Scientist: A phenylalanine on a strand of our target, an IrrE N-terminal-like domain-containing protein from Eubacteriales, lies against an isoleucine and a leucine of a 74-residue minibinder.

The target sequence is: MVRLWRIIEREKIKVRYFDLLKENSTLYGLYLFDYLGGPMIFLDKSLPKYPRLHKCVLAEELGHYYTAPRTSIIQVHTSAYINIIMDQDERKALKWATNFLISDKSLFQAYKMGLHTCYDLAEYFDVTEWFLFRKLSFIRARYGNVLRVPEKIF

The starting binder is: MPDLWRLIRVEVSPYEYPRPDGRSISTIYEIILDFENVDDPTRLKRRYYRIEIIRGDDGDIDISLLSSRVVPIQ

Computed backbone of the complex, before any changes:
């Protein structure tokens, strides 16, 4: 968490909390870039009550900051918890965020220590199980099936 | 069990105007989010956000949520 806020301060990213989840939406965060106004992150106001989810959502929005194309004057990207499938911009942001919070080296080391379930790894790295699941999918894409972690259906 | 909704579309429309003080510019973003029900893809809903960003000539930024609403879509 401290590492994320240090980057946000350094990069002059504006962060604001709003009621994004009103009426049962699954929207926890928005990334907005305006060429004149600069980069902005909007987070659901309930997130501070859930520190692990808060960290994962914030990391994804920062992932949008680093991975969004620089060719657009205005960009909007979202973090929806769970169930977003096949958006390449979302995939790039999650890849950045998962690599930022969980290095490949530290994941392999945790596995060698005997942490072999998504639950155990998520507890060890202090992230949500969904976030850890996405990290594992990026490991599989990069290195193949080198870790034996039972699949979890979300 | 509450319904779960999957985001399937995002649209953003900026509207920019100078404010009456002659020293600041308002940008209003109309953001449209379309959701599909996870268990029934024929059930859709749309959520609107209107976010105002006021930028002064001194570099001050004021950001507020003007409105949000949800409508079912057919």
């Amino acid at each position: 968490m401290v590492r994320l806020w240090r980057i946000i301060e350094r990069e002059k990213i504006k962060v604001r909390y709003f009621d994004l989840l009103k009426e049962n939406s699954t929207l926890y965060g928005l990334y907005l870039f305006d060429y004149l106004g600069g980069p902005m992150i909007f987070l659901d106001k309930s997130l501070p009550k859930y520190p692990r989810l808060h960290k994962c959502v914030l990391a994804e929005e920062l992932g949008h900051y680093y991975t969004a194309p620089r060719t657009s004057i205005i960009q909007v990207h979202t973090s929806a918890y769970i169930n977003i499938i096949m958006d390449q911009d979302e995939r790039k942001a999650l890849k950045w965020a998962t690599n930022f919070l969980i290095s490949d080296k530290s994941l392999f080391q945790a596995y060698k220590m005997g942490l072999h379930t998504c639950y155990d790894l998520a507890e060890y790295f202090d992230v949500t199980e969904w976030f850890l699941f996405r990290k594992l999918s990026f490991i599989r894409a990069r290195y193949g099936n080198v870790l034996r972690v039972p699949e979890k259906i979300f | 069990m509450p319904d779960l909704w999957r985001l399937i579309r995002v649209e953003v429309s900026p509207y920019e105007y100078p404010r009456p003080d002659g020293r600041s510019i308002s940008t209003i973003y109309e953001i449209i989010l379309d959701f599909e029900n996870v268990d029934d893809p024929t059930r859709l809903k749309r959520r609107y956000y209107r976010i105002e960003i006021i930028r002064g000539d001194d570099g001050d930024i004021d950001i507020s949520l003007l409105s949000s609403r949800v409508v079912p879509i057919q």

How should I read the results of editing this binder?

Colleague: Every structure and binding outcome here comes from computation, not experiment. Each step is compared with the parent, meaning the best design so far.

Scientist: What happens with Val12Leu and Ile63Trp?

Colleague: Binder Val12, on strand 1, touches target Val76, while Ile63, on strand 4, rests against target Lys14, Arg16, Phe18, Met40 and Phe42. Predicted affinity falls, so the starting design stays. No reliable binding arrangement emerges. Both side chains grow, which suggests crowding, but either could be responsible.

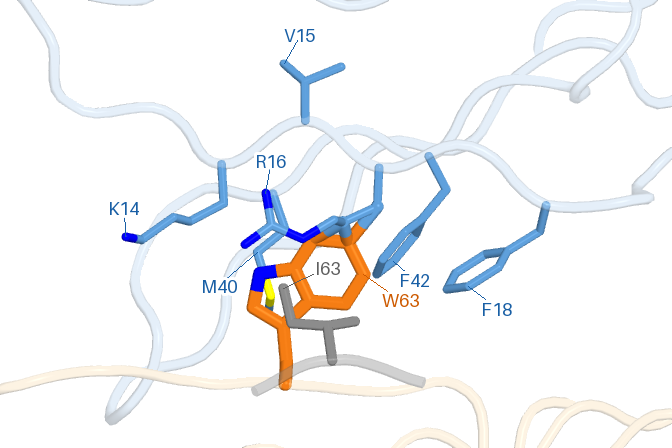
Ile63Trp near target Phe18, Met40 and Phe42, with the old side chain gray, the new one orange and target residues blue. Each close-up shows one of several predicted models, with close polar atoms joined by dashes; the text goes by what most predictions agree on, which may be fewer bonds.

Scientist: What about Tyr15Thr with Arg55Val?

Colleague: Binder Tyr15 has no consistent contact, and Arg55, on strand 3, grazes target Leu36. Predicted affinity rises, and both edits carry forward. Val55 and binder Ile25 now settle against Leu36, while binder Ile53 reaches target Asp34 and binder Ile61 meets target Gly37. A compact hydrophobic group probably suits that leucine better than a long, charged one.

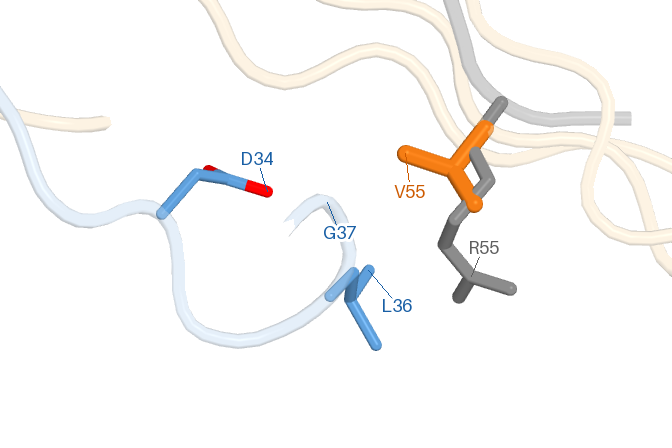
Arg55Val beside target Asp34, Leu36 and Gly37.

Scientist: How do Glu16Met and Ile61Lys fare?

Colleague: Binder Glu16 brushes target Leu36, and Ile61, on strand 4, contacts target Lys14 and Gly37. The parent stays, because predicted affinity falls. Met16 now lies against Leu36, and Lys61 keeps the same neighbours. Placing a positive charge beside target Lys14 may cost more than the methionine adds.

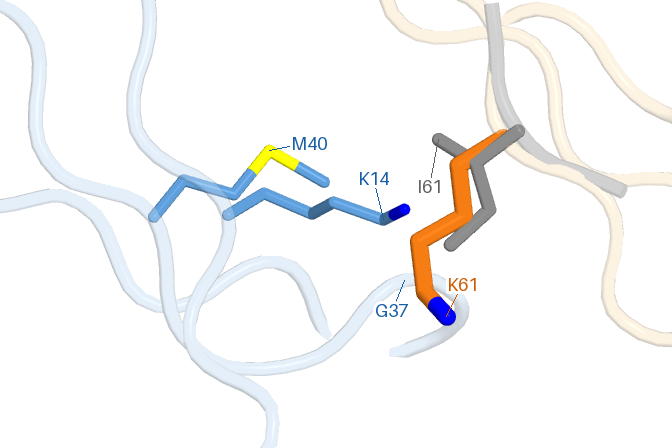
Ile61Lys with target Lys14, Gly37 and Met40.

Scientist: And Trp5Ser plus Ser64Tyr?

Colleague: On binder strand 1, Trp5 leans on target Thr26; on strand 4, Ser64 skims target Phe18. Predicted affinity is about level, and neither edit is kept. Ser5 only grazes target Thr26 and Ile82, Tyr64 still hardly meets Phe18, and binder Val70 gains a backbone hydrogen bond to target Glu23. The tryptophan ring seems dispensable here, unless the changes offset each other.

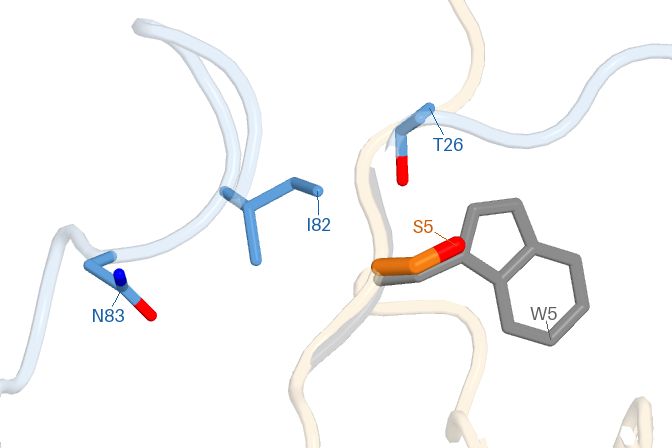
Trp5Ser near target Thr26, Ile82 and Asn83.

Scientist: What does the step with Thr27Asp and Leu65Met do?

Colleague: Binder Thr27, on strand 2, lightly touches target Asp34, and Leu65, on strand 4, sits against target Phe18. Predicted affinity falls and the pair is dropped. Met65 retains the phenylalanine contact, but Asp27 brings its negative charge close to that of Asp34. Repulsion is the likelier cause, though it is not isolated.

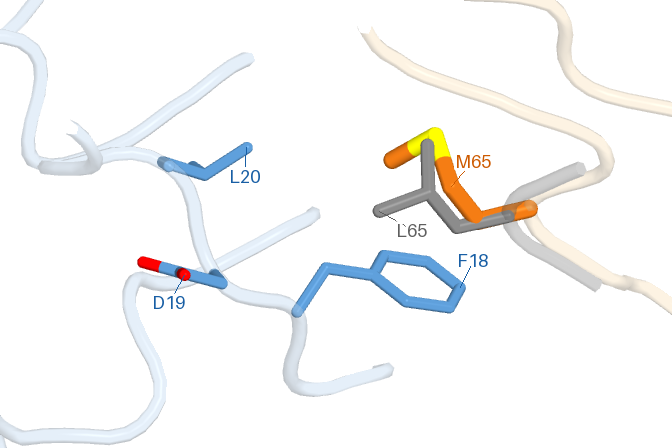
Leu65Met beside target Phe18, Asp19 and Leu20.

Scientist: Suppose the edits are Arg6Gln and Arg47Val?

Colleague: Binder Arg6 brushes target Ile84 and Ile85. Arg47, on strand 3, hydrogen-bonds to target Ser25 and the backbone of target Leu20 and Lys22. Here predicted affinity rises, making this the parent. Gln6 has no stable contact, and Val47 touches Ser25 without the arginine's bonds. Binder Val70 gains contact with Ser25 and a backbone hydrogen bond to target Glu23, so the smaller residue at 47 may let this target loop settle against strand 4.

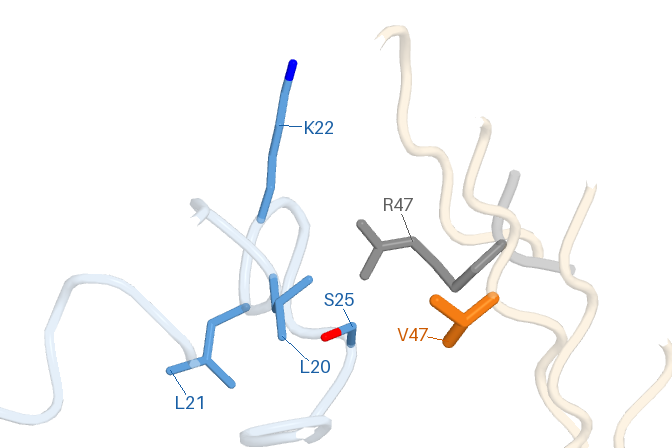
Arg47Val with target Leu20, Lys22 and Ser25.

Scientist: What comes of Pro2Arg, Phe35Gln and Val70Ser?

Colleague: Binder Pro2, in a loop, has no regular partner. Phe35, on strand 2, skims target Ser25, Thr26 and Leu27, and Val70 touches target Glu23 and Ser25, with that backbone bond to Glu23. Predicted affinity rises, and all three are kept. Arg2 hydrogen-bonds to the backbone of target Leu21, Gln35 to that of Ser25, and Ser70 adds a hydrogen bond to Glu23. Binder Trp5 and Lys45 also gain bonds to this loop. Polar groups plausibly suit its exposed bonding partners, but no single edit can take the credit.

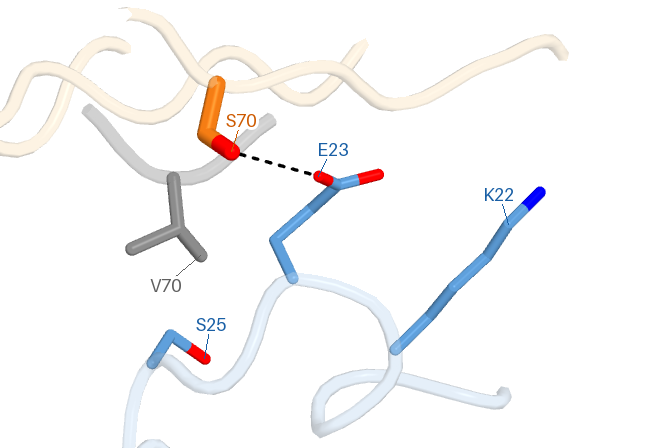
Val70Ser near target Lys22, Glu23 and Ser25.

Scientist: How about Tyr29Arg and Ser70Lys?

Colleague: Binder Tyr29, on strand 2, lies against target Leu32 and Asp34 and hydrogen-bonds to the latter. Ser70 bonds to target Glu23. Predicted affinity falls sharply, so the parent stands. Arg29 forms a salt bridge with Asp34 but leaves Leu32, and Lys70 touches Glu23 without hydrogen bonds. Opposite charges apparently cannot replace the fit of the ring and the small hydroxyl.

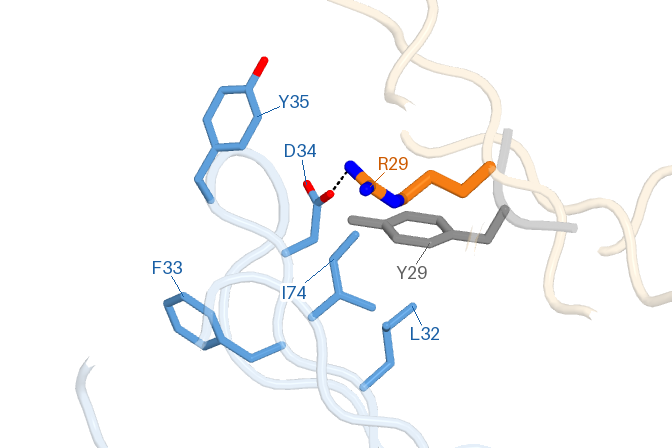
Tyr29Arg among target Leu32, Asp34 and Ile74.

Scientist: What follows from Arg2Trp, Gln6Tyr and Ser70Ile?

Colleague: In this parent, binder Arg2 bonds to target Leu21 and touches target Asn24, Gln6 rests on target Ile85, and Ser70 bonds to target Glu23. There is a large fall in predicted affinity, and nothing is kept. Trp2 finds no lasting contact, Tyr6 only grazes Ile85, and Ile70 lies along the loop without bonding to it. Losing hydrogen bonds around the loop probably explains much of this.

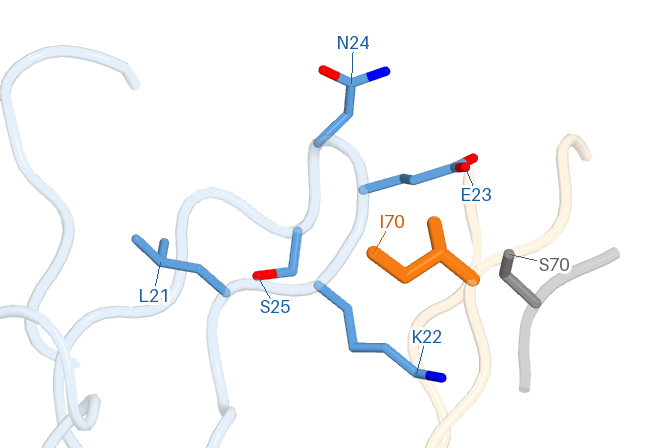
Ser70Ile beside target Glu23, Asn24 and Ser25.

Scientist: And Tyr29Gln, Tyr49Ser and Ser68Glu together?

Colleague: Binder Tyr29 contacts target Leu32 and Asp34. Tyr49, on strand 3, touches target Leu20 and Leu27 and hydrogen-bonds to the Leu20 backbone and target Ser25. Ser68, on strand 4, bonds to target Glu23. Predicted affinity falls steeply, and the edits are discarded. The binder cannot be placed with confidence, so I can only suspect the loss of both rings and a new acid near Glu23.

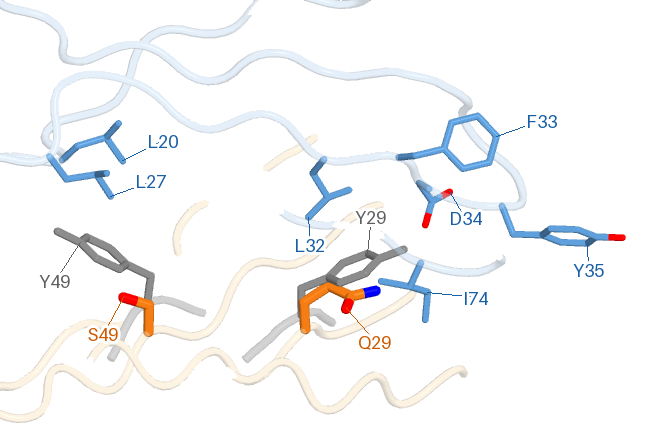
Tyr29Gln and Tyr49Ser, with the variant laid onto the parent's pose, near target Leu20, Leu27, Leu32 and Asp34.

Scientist: What do Val12Glu and Tyr49Trp give?

Colleague: Binder Val12 meets target Val76, while Tyr49 has those contacts with target Leu20, Ser25 and Leu27. Predicted affinity falls far below that of the parent, which stays. Glu12 loses Val76 and sits near negatively charged target Asp34. Trp49 keeps only Leu27. Both charge repulsion and the missing tyrosine bonds could contribute.

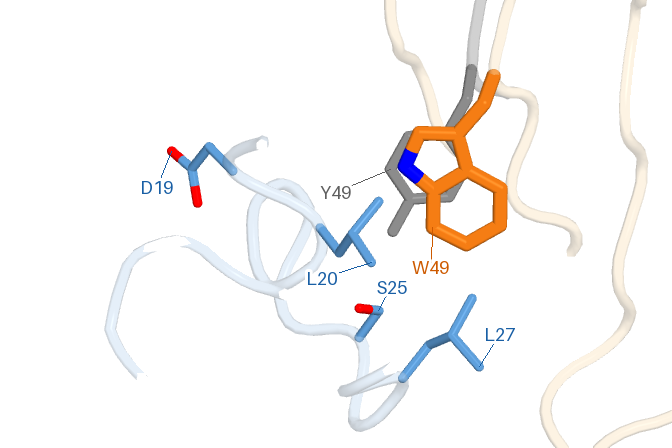
Tyr49Trp with target Leu20, Ser25 and Leu27.

Scientist: Take Gln35Met, Ile63Lys and Leu65Arg. What changes?

Colleague: Binder Gln35 bonds to the backbone of target Ser25. Ile63 covers target Arg16, Phe18, Met40 and Phe42, and Leu65 shares Phe18. Predicted affinity falls, leaving the parent in place. The binder shifts: Met35 touches target Asn24, Lys63 has no persistent contact, and Arg65 scarcely reaches Phe18. Charged side chains seem poorly suited to this largely hydrophobic patch.

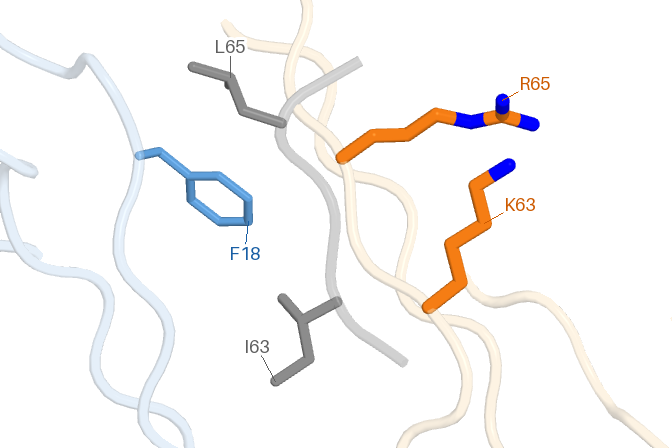
Ile63Lys and Leu65Arg near target Phe18, with the old binder laid onto the new pose.

Scientist: What about Glu16Asp, Tyr49Phe and Val55Leu?

Colleague: Binder Glu16 now has no steady partner, Tyr49 bonds to target Leu20 and Ser25, and Val55 touches target Leu36. This step brings a fall in predicted affinity and is set aside. Asp16 remains unengaged and Leu55 keeps Leu36. Phe49 still touches target Leu20 and Leu27 but makes no hydrogen bonds, so the missing hydroxyl is the leading suspect.

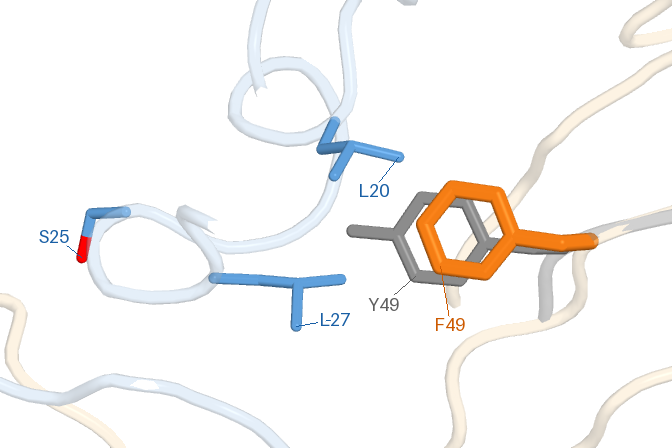
Tyr49Phe beside target Leu20, Ser25 and Leu27.

Scientist: How does Asp3Asn with Val55Tyr compare?

Colleague: Binder Asp3, in a loop, makes a backbone hydrogen bond to target Asn24, and Val55 rests on target Leu36. Predicted affinity hardly moves, so the parent is retained. Asn3 only brushes target Asn24 and Thr26, while Tyr55 keeps Leu36 and hydrogen-bonds to target Asp34. Position 55 appears to have room for a ring, although a gain there could mask a loss at position 3.

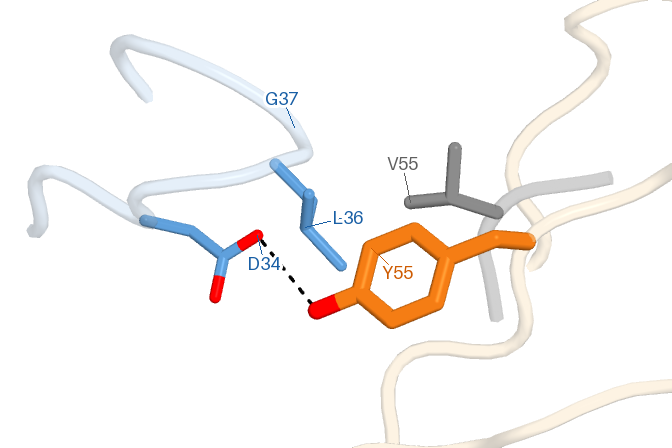
Val55Tyr near target Asp34, Leu36 and Gly37.

Scientist: And Ile63Pro with Ser70Asp?

Colleague: Binder Ile63 sits on the patch around target Phe18, and Ser70 bonds to target Glu23. Predicted affinity falls, and neither edit survives. Pro63 keeps target Arg16, Met40 and Phe42 but loses Phe18, while Asp70 touches Glu23 without hydrogen bonds. Proline may strain the strand, and aspartate is probably a poor partner for another acid.

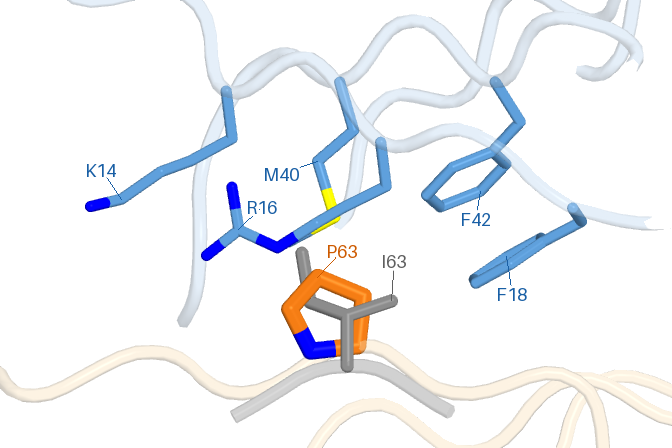
Ile63Pro among target Arg16, Phe18, Met40 and Phe42.

Scientist: What is the result of Ile63Gln and Ser68Arg?

Colleague: Binder Ile63 occupies that same patch, and Ser68 hydrogen-bonds to target Glu23. Predicted affinity falls a long way, and the parent holds. With no dependable model of the complex, contacts cannot explain it. A polar amide on a hydrophobic surface and extra bulk beside the loop are both plausible costs.

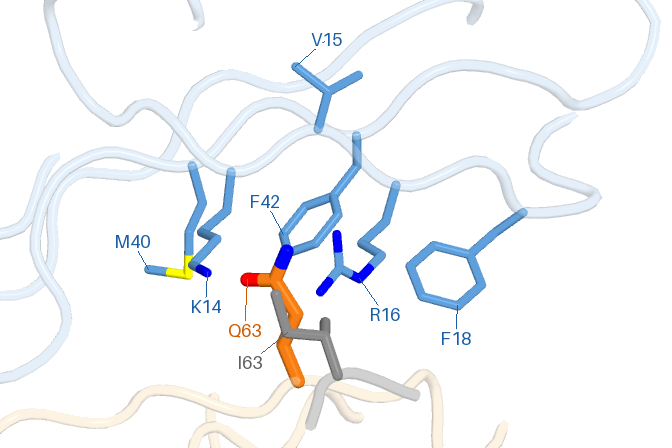
Ile63Gln with target Arg16, Phe18, Met40 and Phe42.

Scientist: What happens with Asp3Asn, Pro14Asp and Arg69Lys?

Colleague: Binder Asp3 and Arg69 make backbone hydrogen bonds to target Asn24 and Glu23 respectively, while Pro14 has no consistent contact. Predicted affinity is essentially unchanged, and the edits are not adopted. Asn3 touches Asn24 without the bond, Asp14 stays unengaged, and Lys69 preserves its backbone bond. These side chains probably matter little.

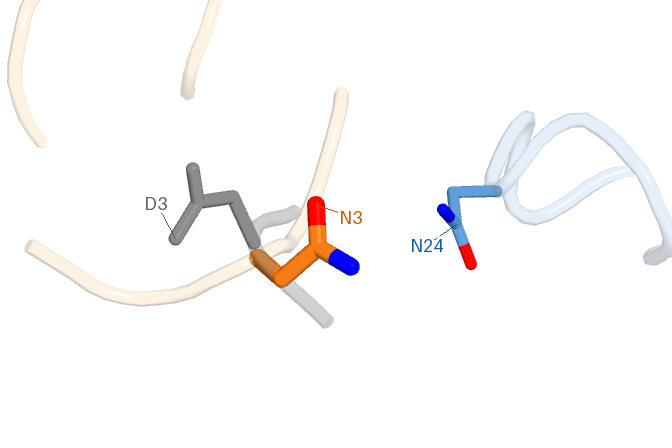
Asp3Asn beside target Asn24.

Scientist: Which design is best overall?

Colleague: The one carrying Pro2Arg, Arg6Gln, Tyr15Thr, Phe35Gln, Arg47Val, Arg55Val and Val70Ser. Its predicted affinity is far above the starting design's, and its interface is modelled with confidence.

Its sequence is: MRDLWQLIRVEVSPTEYPRPDGRSISTIYEIILDQENVDDPTRLKRVYYRIEIIVGDDGDIDISLLSSRSVPIQ

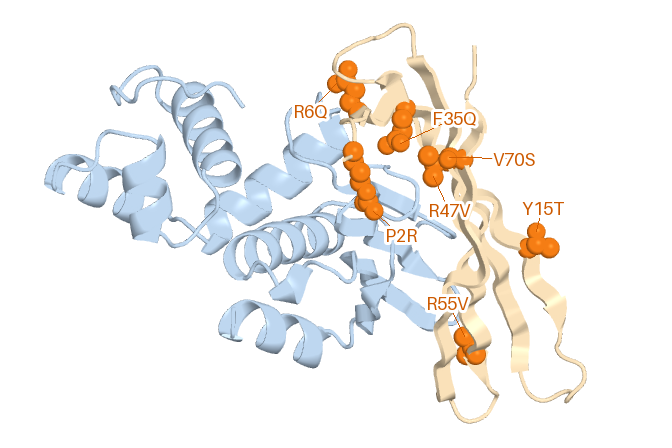
The whole final complex, with the target pale blue, the binder pale orange and side chains that differ from the start as orange spheres.

Scientist: So what does this target want from a binder?

Colleague: The edits come in groups, so single-position preferences are inferences. The predictions favor hydrophobic side chains against the target's strands: binder Ile63 and Leu65 on target Phe18, binder Ile51 and Ile53 on target Phe42 and Met40, and binder Val12 on target Val76. Target Leu36 suits an uncharged partner such as binder Val55.

They also favor tyrosines at binder positions 29 and 49, each combining packing with hydrogen bonding. Along the target loop from Leu21 to Thr26, they favor binder Arg2, Gln35 and small serines at 68 and 70 for hydrogen bonds, with a compact Val47 alongside.

They disfavor acids at binder positions 12 and 27 near target Asp34, lysine at 61 near target Lys14, and larger residues in place of those serines. At binder position 63, every variant with tryptophan, proline, lysine or glutamine has lower predicted affinity, so isoleucine is the side chain to keep.